# Shaping a nanobody against a Pantoea toxin

Our starting design is a nanobody modelled against the helices and strand of a Pantoea toxin. Its structures and binding changes are computational predictions, not laboratory observations.

Target, possibly one domain of the toxin: MTLKISQEAQEDIHDIRRYTAKNWGKAKAIEYILQLQLTMKTLEKSPQLGIERDEIRAGARSFPCGRHIIFYRALADGIVVTAVLGQLQDPKRHL

Starting design: QVQLQESGGGLVQPGGSLRLSCAASGTISKYNPLGWYRQAPGKERELVASILIGDITDYAESVEGRFTISRDNVKNTLYLQMNSLKPEDTAMYYCRDYWRDSWGQGTQVTVSS

Modelled complex:
Amino acid sequence: MTLKISQEAQEDIHDIRRYTAKNWGKAKAIEYILQLQLTMKTLEKSPQLGIERDEIRAGARSFPCGRHIIFYRALADGIVVTAVLGQLQDPKRHL
Amino acid sequence: QVQLQESGGGLVQPGGSLRLSCAASGTISKYNPLGWYRQAPGKERELVASILIGDITDYAESVEGRFTISRDNVKNTLYLQMNSLKPEDTAMYYCRDYWRDSWGQGTQVTVSS
Repeated sequence: MTLKISQEAQEDIHDIRRYTAKNWGKAKAIEYILQLQLTMKTLEKSPQLGIERDEIRAGARSFPCGRHIIFYRALADGIVVTAVLGQLQDPKRHL
Repeated sequence: QVQLQESGGGLVQPGGSLRLSCAASGTISKYNPLGWYRQAPGKERELVASILIGDITDYAESVEGRFTISRDNVKNTLYLQMNSLKPEDTAMYYCRDYWRDSWGQGTQVTVSS
């Protein structure tokens, strides 16, 4: 099983961690980032769980987690996470 | 199955340093979130430090500036460098693999005059 995370998605997660820590403290930020990462592990095992989003990019899928949406592509044996966006962000501007 | 084993604990005087290691028996992904926890007698296990995706590190306020978490992905080993140790740092220290939901058996750190 393969979980890959693009540089853009890693930057998204770093931004989310900073924002969450600033507004709700470090303990909440750690908890939330772990929730995102555990969800990514679930998607690695079951890539079909996310909604197909071919209108954004061919092969794209999305899955909600907390206040964010995880965007990813299926691989032969796992996934590539391509972005983690707030539910109000425009995915076409970021994918 | 990947097993975790902590080492590097011991008795140290206040102001001293220790480096804890957590060796994994197999390969751990560089994206795998890992953490150090500690438990003092009569208290709940508490998070000390975590290393998350993208090598994002976070620390409990009580240890920030004194402790440093790091990982060596070639050796599949997680580290905790503990400087300026205080008696309140006395605890059993555990490493955790969040994805496998697994823990090591712990290593004792005792800070005493």

Numbering is sequential along each chain, not an antibody scheme. In CDR1, binder Y31 rests on the target's strand at L3 and I5, and P33 meets helical L34 and Q37. In CDR2, L52 covers target I33 and L34, I53 reaches I5, I13 and Q37, and I56 lies against H14 and R17. In CDR3, Y98 touches target L34, and W99 spans L3 and K41. Binder D58 and E64 form salt bridges with target R17 and K26, respectively.

## Design 1

With I to V at position 53, is binding tightened or loosened?

Prediction: Tightened, by the look of it.

The shorter side chain gives up target I5 but keeps I13, Q37 and the backbone hydrogen bond to Q37. Binder Y31 picks up target K4. Perhaps trimming one carbon lets the neighbouring loops settle better. This becomes the running best.

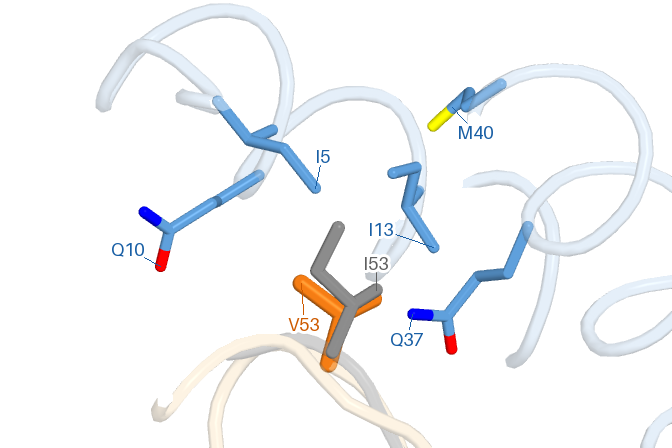
I to V at position 53 near target I5, I13 and Q37, with the old side chain gray, the new one orange and target residues blue. The close-ups each come from a single predicted structure, whose polar contacts are dashed; the text counts only contacts that most of the models share.

## Design 2

So if we introduce L to R at position 52, does binding go down?

Prediction: Yes, it drops sharply.

Binder L52 lies on target I30, I33 and L34, all hydrophobic. With arginine, no reliable bound structure emerges, plausibly because this patch offers a buried charge no partner. We keep leucine.

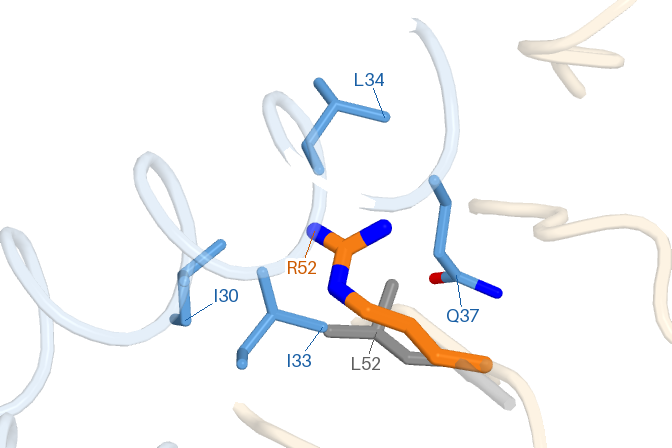
L to R at position 52 beside target I30, I33 and L34.

## Design 3

What is your best estimate: does P to I at position 33 strengthen, weaken or preserve binding?

Prediction: It weakens it, by this estimate.

Isoleucine keeps proline's contacts with target L34 and Q37 and adds I33. But CDR2 rearranges: binder L52 trades target I30 and L34 for R17, while V53 gains Q10 and moves its backbone hydrogen bond from Q37 to H14. The added contact apparently comes at its neighbours' expense. Proline stays.

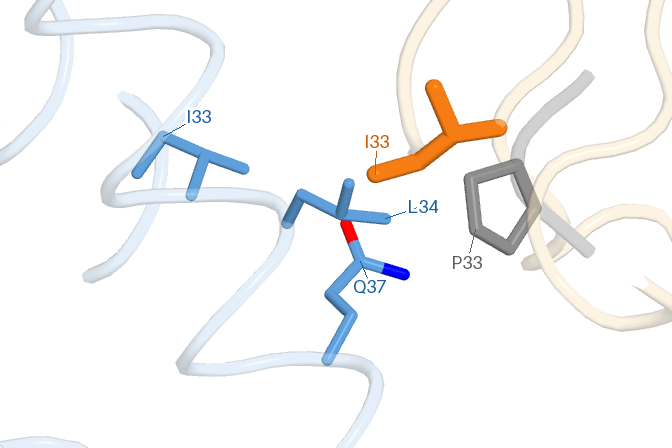
P to I at position 33 beside target I33, L34 and Q37.

## Design 4

Does P to A at position 33 affect how the binder binds?

Prediction: It seems to: binding weakens greatly.

Where proline meets target L34 and Q37, alanine leaves the complex without a dependable arrangement. Since larger and smaller replacements both lose, proline's shape and backbone rigidity probably matter. We discard the mutation.

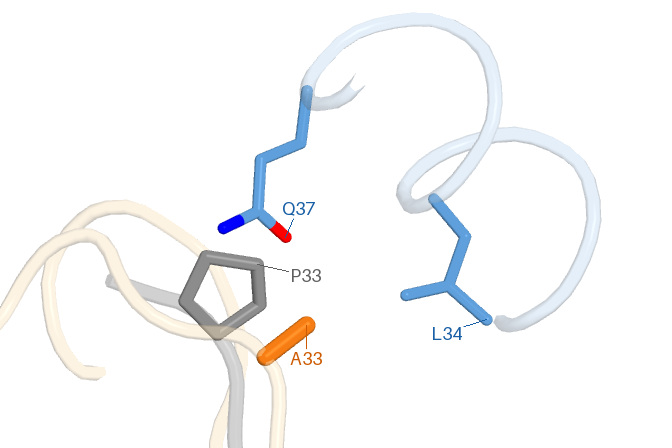
P to A at position 33 beside target L34 and Q37.

## Design 5

Should G to Q at position 54, together with I to K at position 56, keep, gain or lose binding?

Prediction: Likely to lose a great deal.

Binder G54 only grazes target Q10, while I56 rests on H14 and R17. The double mutant cannot be placed with confidence. Lysine might be repelled by target R17, but neither mutation can be blamed alone. Both are dropped.

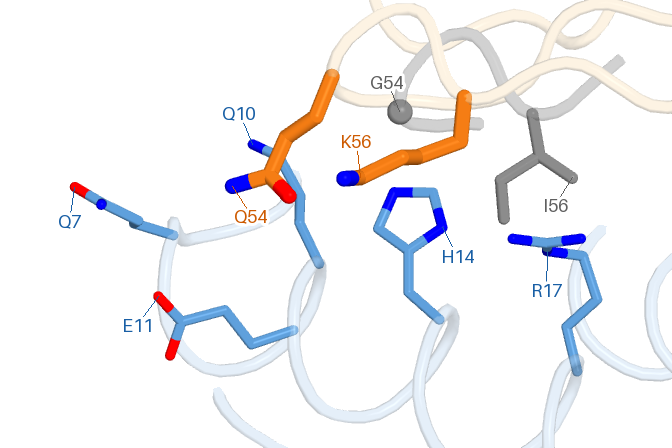
G to Q at position 54 and I to K at position 56 near target Q10, H14 and R17.

## Design 6

With G to D at position 54, is binding tightened or loosened?

Prediction: Tightened, it appears.

Aspartate makes fuller contact with target Q10, which binder V53 now touches too. Binder D58 switches its salt bridge from target R17 to K26, L52 leaves L34, and Y59 loses a backbone hydrogen bond to K26. A short polar side chain may suit this polar edge, though the shifts obscure the cause. This is the new running best.

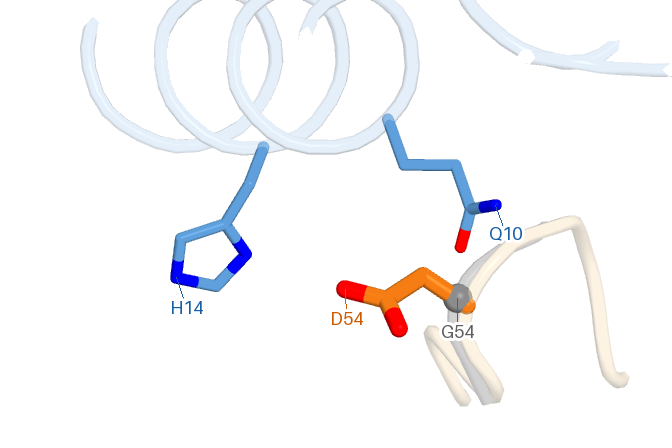
G to D at position 54 beside target Q10 and H14.

## Design 7

If we introduce P to S at position 33, does binding go down?

Prediction: Yes, it falls steeply.

No convincing complex remains. Serine lacks the rigid, nonpolar ring that sits against target L34 and Q37, reinforcing the inference that proline both fills this spot and shapes CDR1. We retain proline.

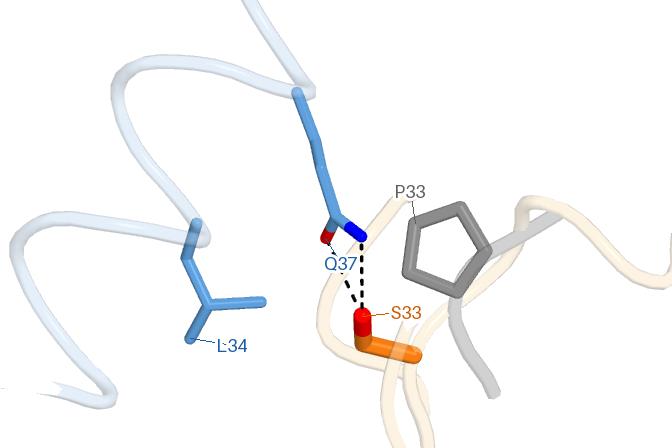
P to S at position 33 beside target L34 and Q37.

## Design 8

Would you estimate that L to V at position 52 strengthens, weakens or preserves binding?

Prediction: Weakens, by this estimate.

Valine keeps target I30 and I33 and even regains L34, while binder D58 loses its salt bridge to target K26. These contacts do not clearly explain the decline; a smaller side chain may simply cover the patch less fully. The running best stands.

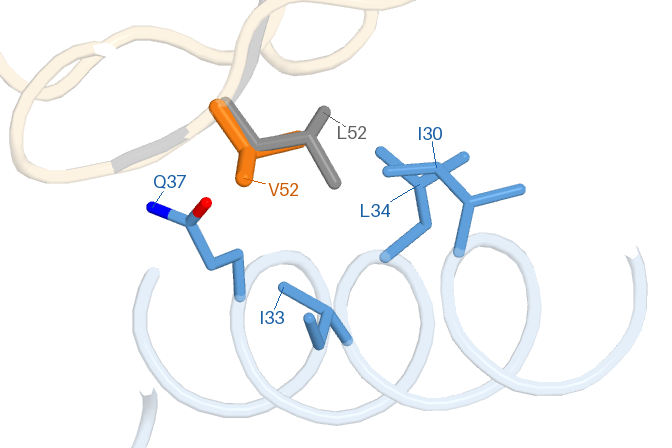
L to V at position 52 beside target I30, I33 and L34.

## Design 9

Does L to Y at position 52, with D to N at position 58, affect binding?

Prediction: It seems to: binding improves.

Tyrosine reaches target L34 as well as I30 and I33. Asparagine still touches target I30 but gives up aspartate's contact and salt bridge with K26. A broad aromatic ring could suit the hydrophobic patch, though we cannot divide the credit. Both mutations enter the running best.

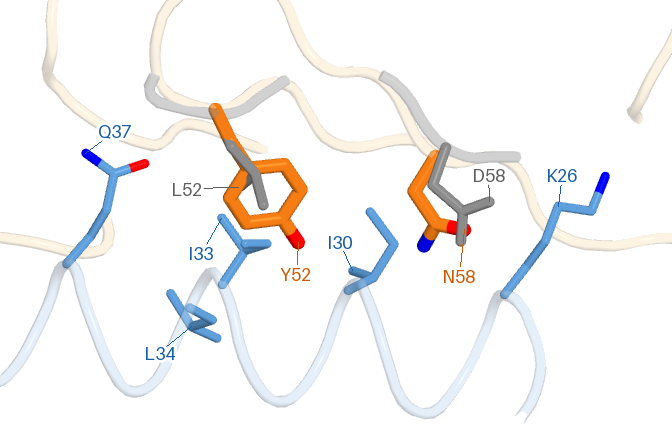
L to Y at position 52 and D to N at position 58 near target K26, I30, I33 and L34.

## Design 10

Is D to G at position 54 expected to keep, gain or lose binding?

Prediction: Likely to keep it.

In the running best, binder D54 now touches and hydrogen-bonds to target H14. Glycine loses the packing but bonds to H14 through its backbone, which may compensate. Aspartate's earlier advantage thus seems to depend on its surroundings. With no clear gain, D54 stays.

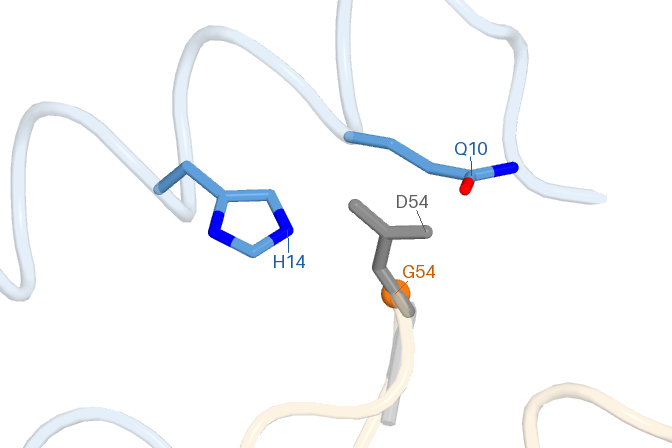
D to G at position 54 beside target Q10 and H14.

## Design 11

With S to K at position 29 and Y to R at position 98, is binding tightened or loosened?

Prediction: Much loosened, by the look of it.

Binder S29 just brushes target L3, and Y98 leans on L34. After the mutations, the binder's placement is uncertain. Each puts a positive charge near a leucine, so either or both could be responsible. Neither is kept.

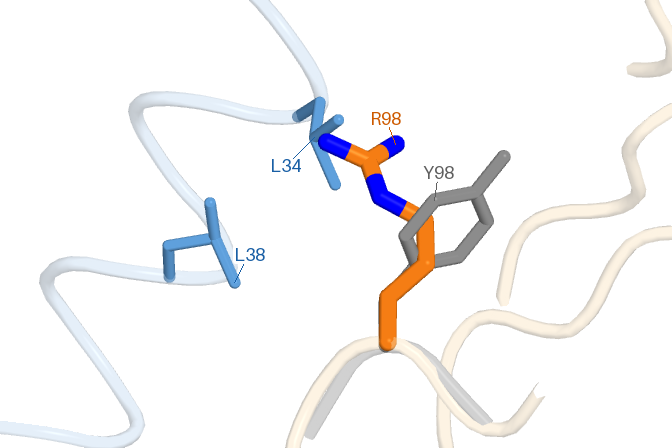
Y to R at position 98, laid onto the earlier design's pose, near target L34 and L38.

## Design 12

So if we introduce I to F at position 56, does binding go down?

Prediction: Yes, it drops.

Phenylalanine keeps target R17 but exchanges H14 for I30. Binder D54 also stops packing against target H14, and E64 loses its salt bridge to K26. The ring seems to fit this helix less well than a compact, branched side chain. Isoleucine stays.

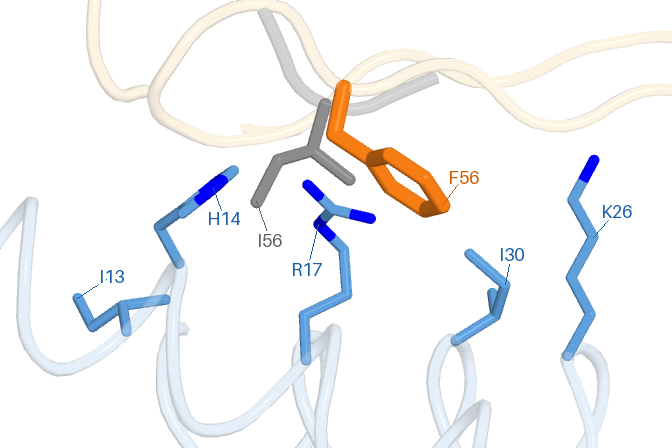
I to F at position 56 near target H14, R17 and I30.

## Design 13

By your best estimate, does Y to V at position 31 strengthen, weaken or preserve binding?

Prediction: It weakens it severely.

Binder Y31 lies along target K4 and I5, hydrogen-bonds to the backbone of I5, and uses its own backbone to bond to Q37. Valine yields no trustworthy complex, probably because it lacks the reach and hydroxyl to engage that strand. We keep tyrosine.

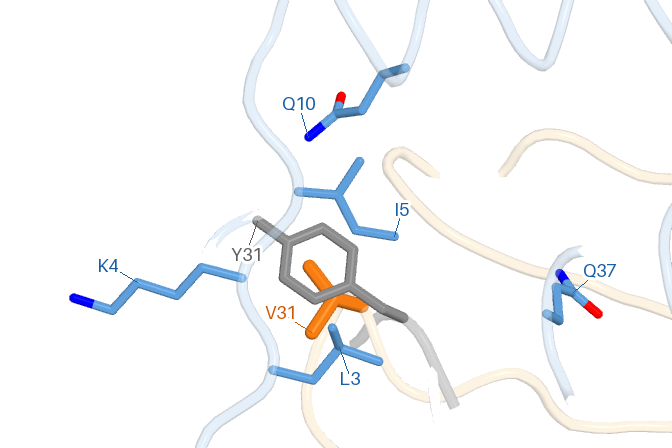
Y to V at position 31 near target K4, I5 and Q37.

## Design 14

Does D to Y at position 54, with Y to K at position 98, affect binding?

Prediction: It seems to: binding weakens drastically.

The mutations replace the binder's aspartate at target H14 and its ring at L34, and no settled arrangement results. Tyrosine might crowd the first site, and lysine might suit the second poorly. This echoes design 11, but neither isolates position 98. We discard both.

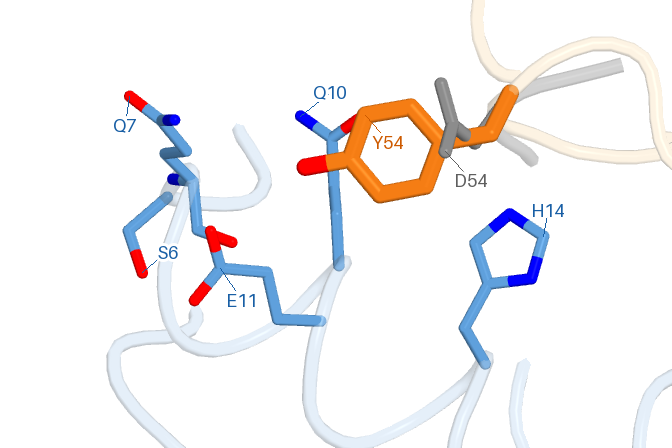
D to Y at position 54, laid onto the earlier design's pose, near target Q10, E11 and H14.

## Design 15

Should V to L at position 53, with T to I at position 57, keep, gain or lose binding?

Prediction: Likely to keep it.

Leucine retains target Q10, I13 and the backbone bond to Q37, but trades packing on I5 and Q37 for H14. Binder T57 scarcely meets target I30, and isoleucine finds no lasting contact. Binder D55 takes over the hydrogen bond to target H14 as D54 lets go, and Y31 leaves K4 while bonding to Q10. The exchanges appear to cancel, so the running best stands.

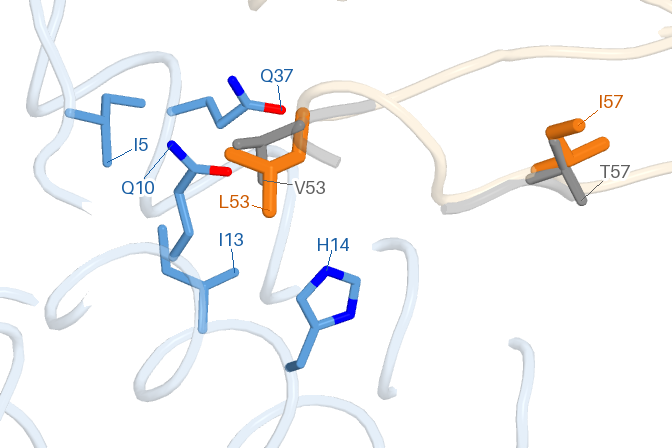
V to L at position 53 and T to I at position 57, with target I5, Q10, I13, H14 and Q37.

## Design 16

With I to N at position 56, is binding tightened or loosened?

Prediction: Greatly loosened, it appears.

Asparagine leaves the binding position unresolved. Although target H14 and R17 are polar, their ring and long carbon chain offer surfaces that isoleucine can cover, and a small amide presumably cannot do so as well. Isoleucine stays.

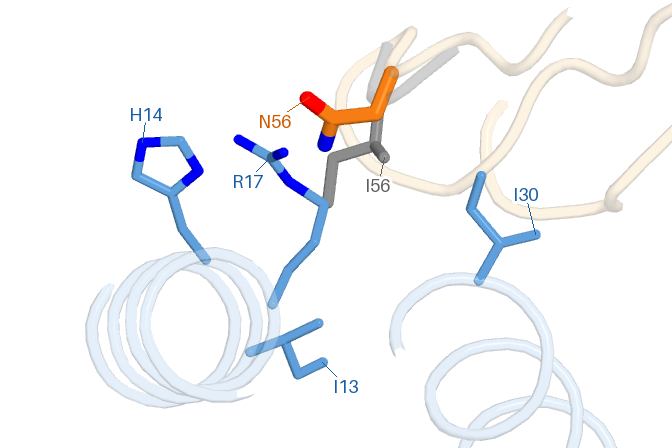
I to N at position 56 near target H14 and R17.

## What the predictions favor

The overall best is design 9, carrying Y52, V53, D54 and N58. It is predicted to bind far better than the start, with a confidently modelled interface.

Final design: QVQLQESGGGLVQPGGSLRLSCAASGTISKYNPLGWYRQAPGKERELVASIYVDDITNYAESVEGRFTISRDNVKNTLYLQMNSLKPEDTAMYYCRDYWRDSWGQGTQVTVSS

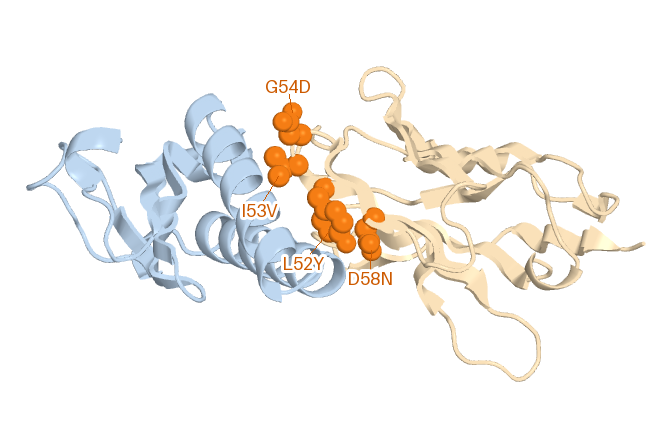
The final complex, with the target pale blue, the binder pale orange and side chains that differ from the start as orange spheres.

The predictions favor hydrophobic coverage of target I30, I33 and L34, supplied by binder Y52, P33 and Y98. They favor tyrosine at binder position 31 along the target's strand, valine at 53 beside target I13 and Q37, and isoleucine at 56 across target H14 and R17. Binder W99 and E64 also contribute contacts but are untested.

The edge is more forgiving: aspartate or glycine serves at binder position 54, and neutral N58 works alongside Y52. The predictions argue against replacing binder P33, shrinking Y31, putting arginine or valine at 52, or using phenylalanine or asparagine at 56. Positive charge at 56 or 98 also looks risky, though it appears only in paired mutations.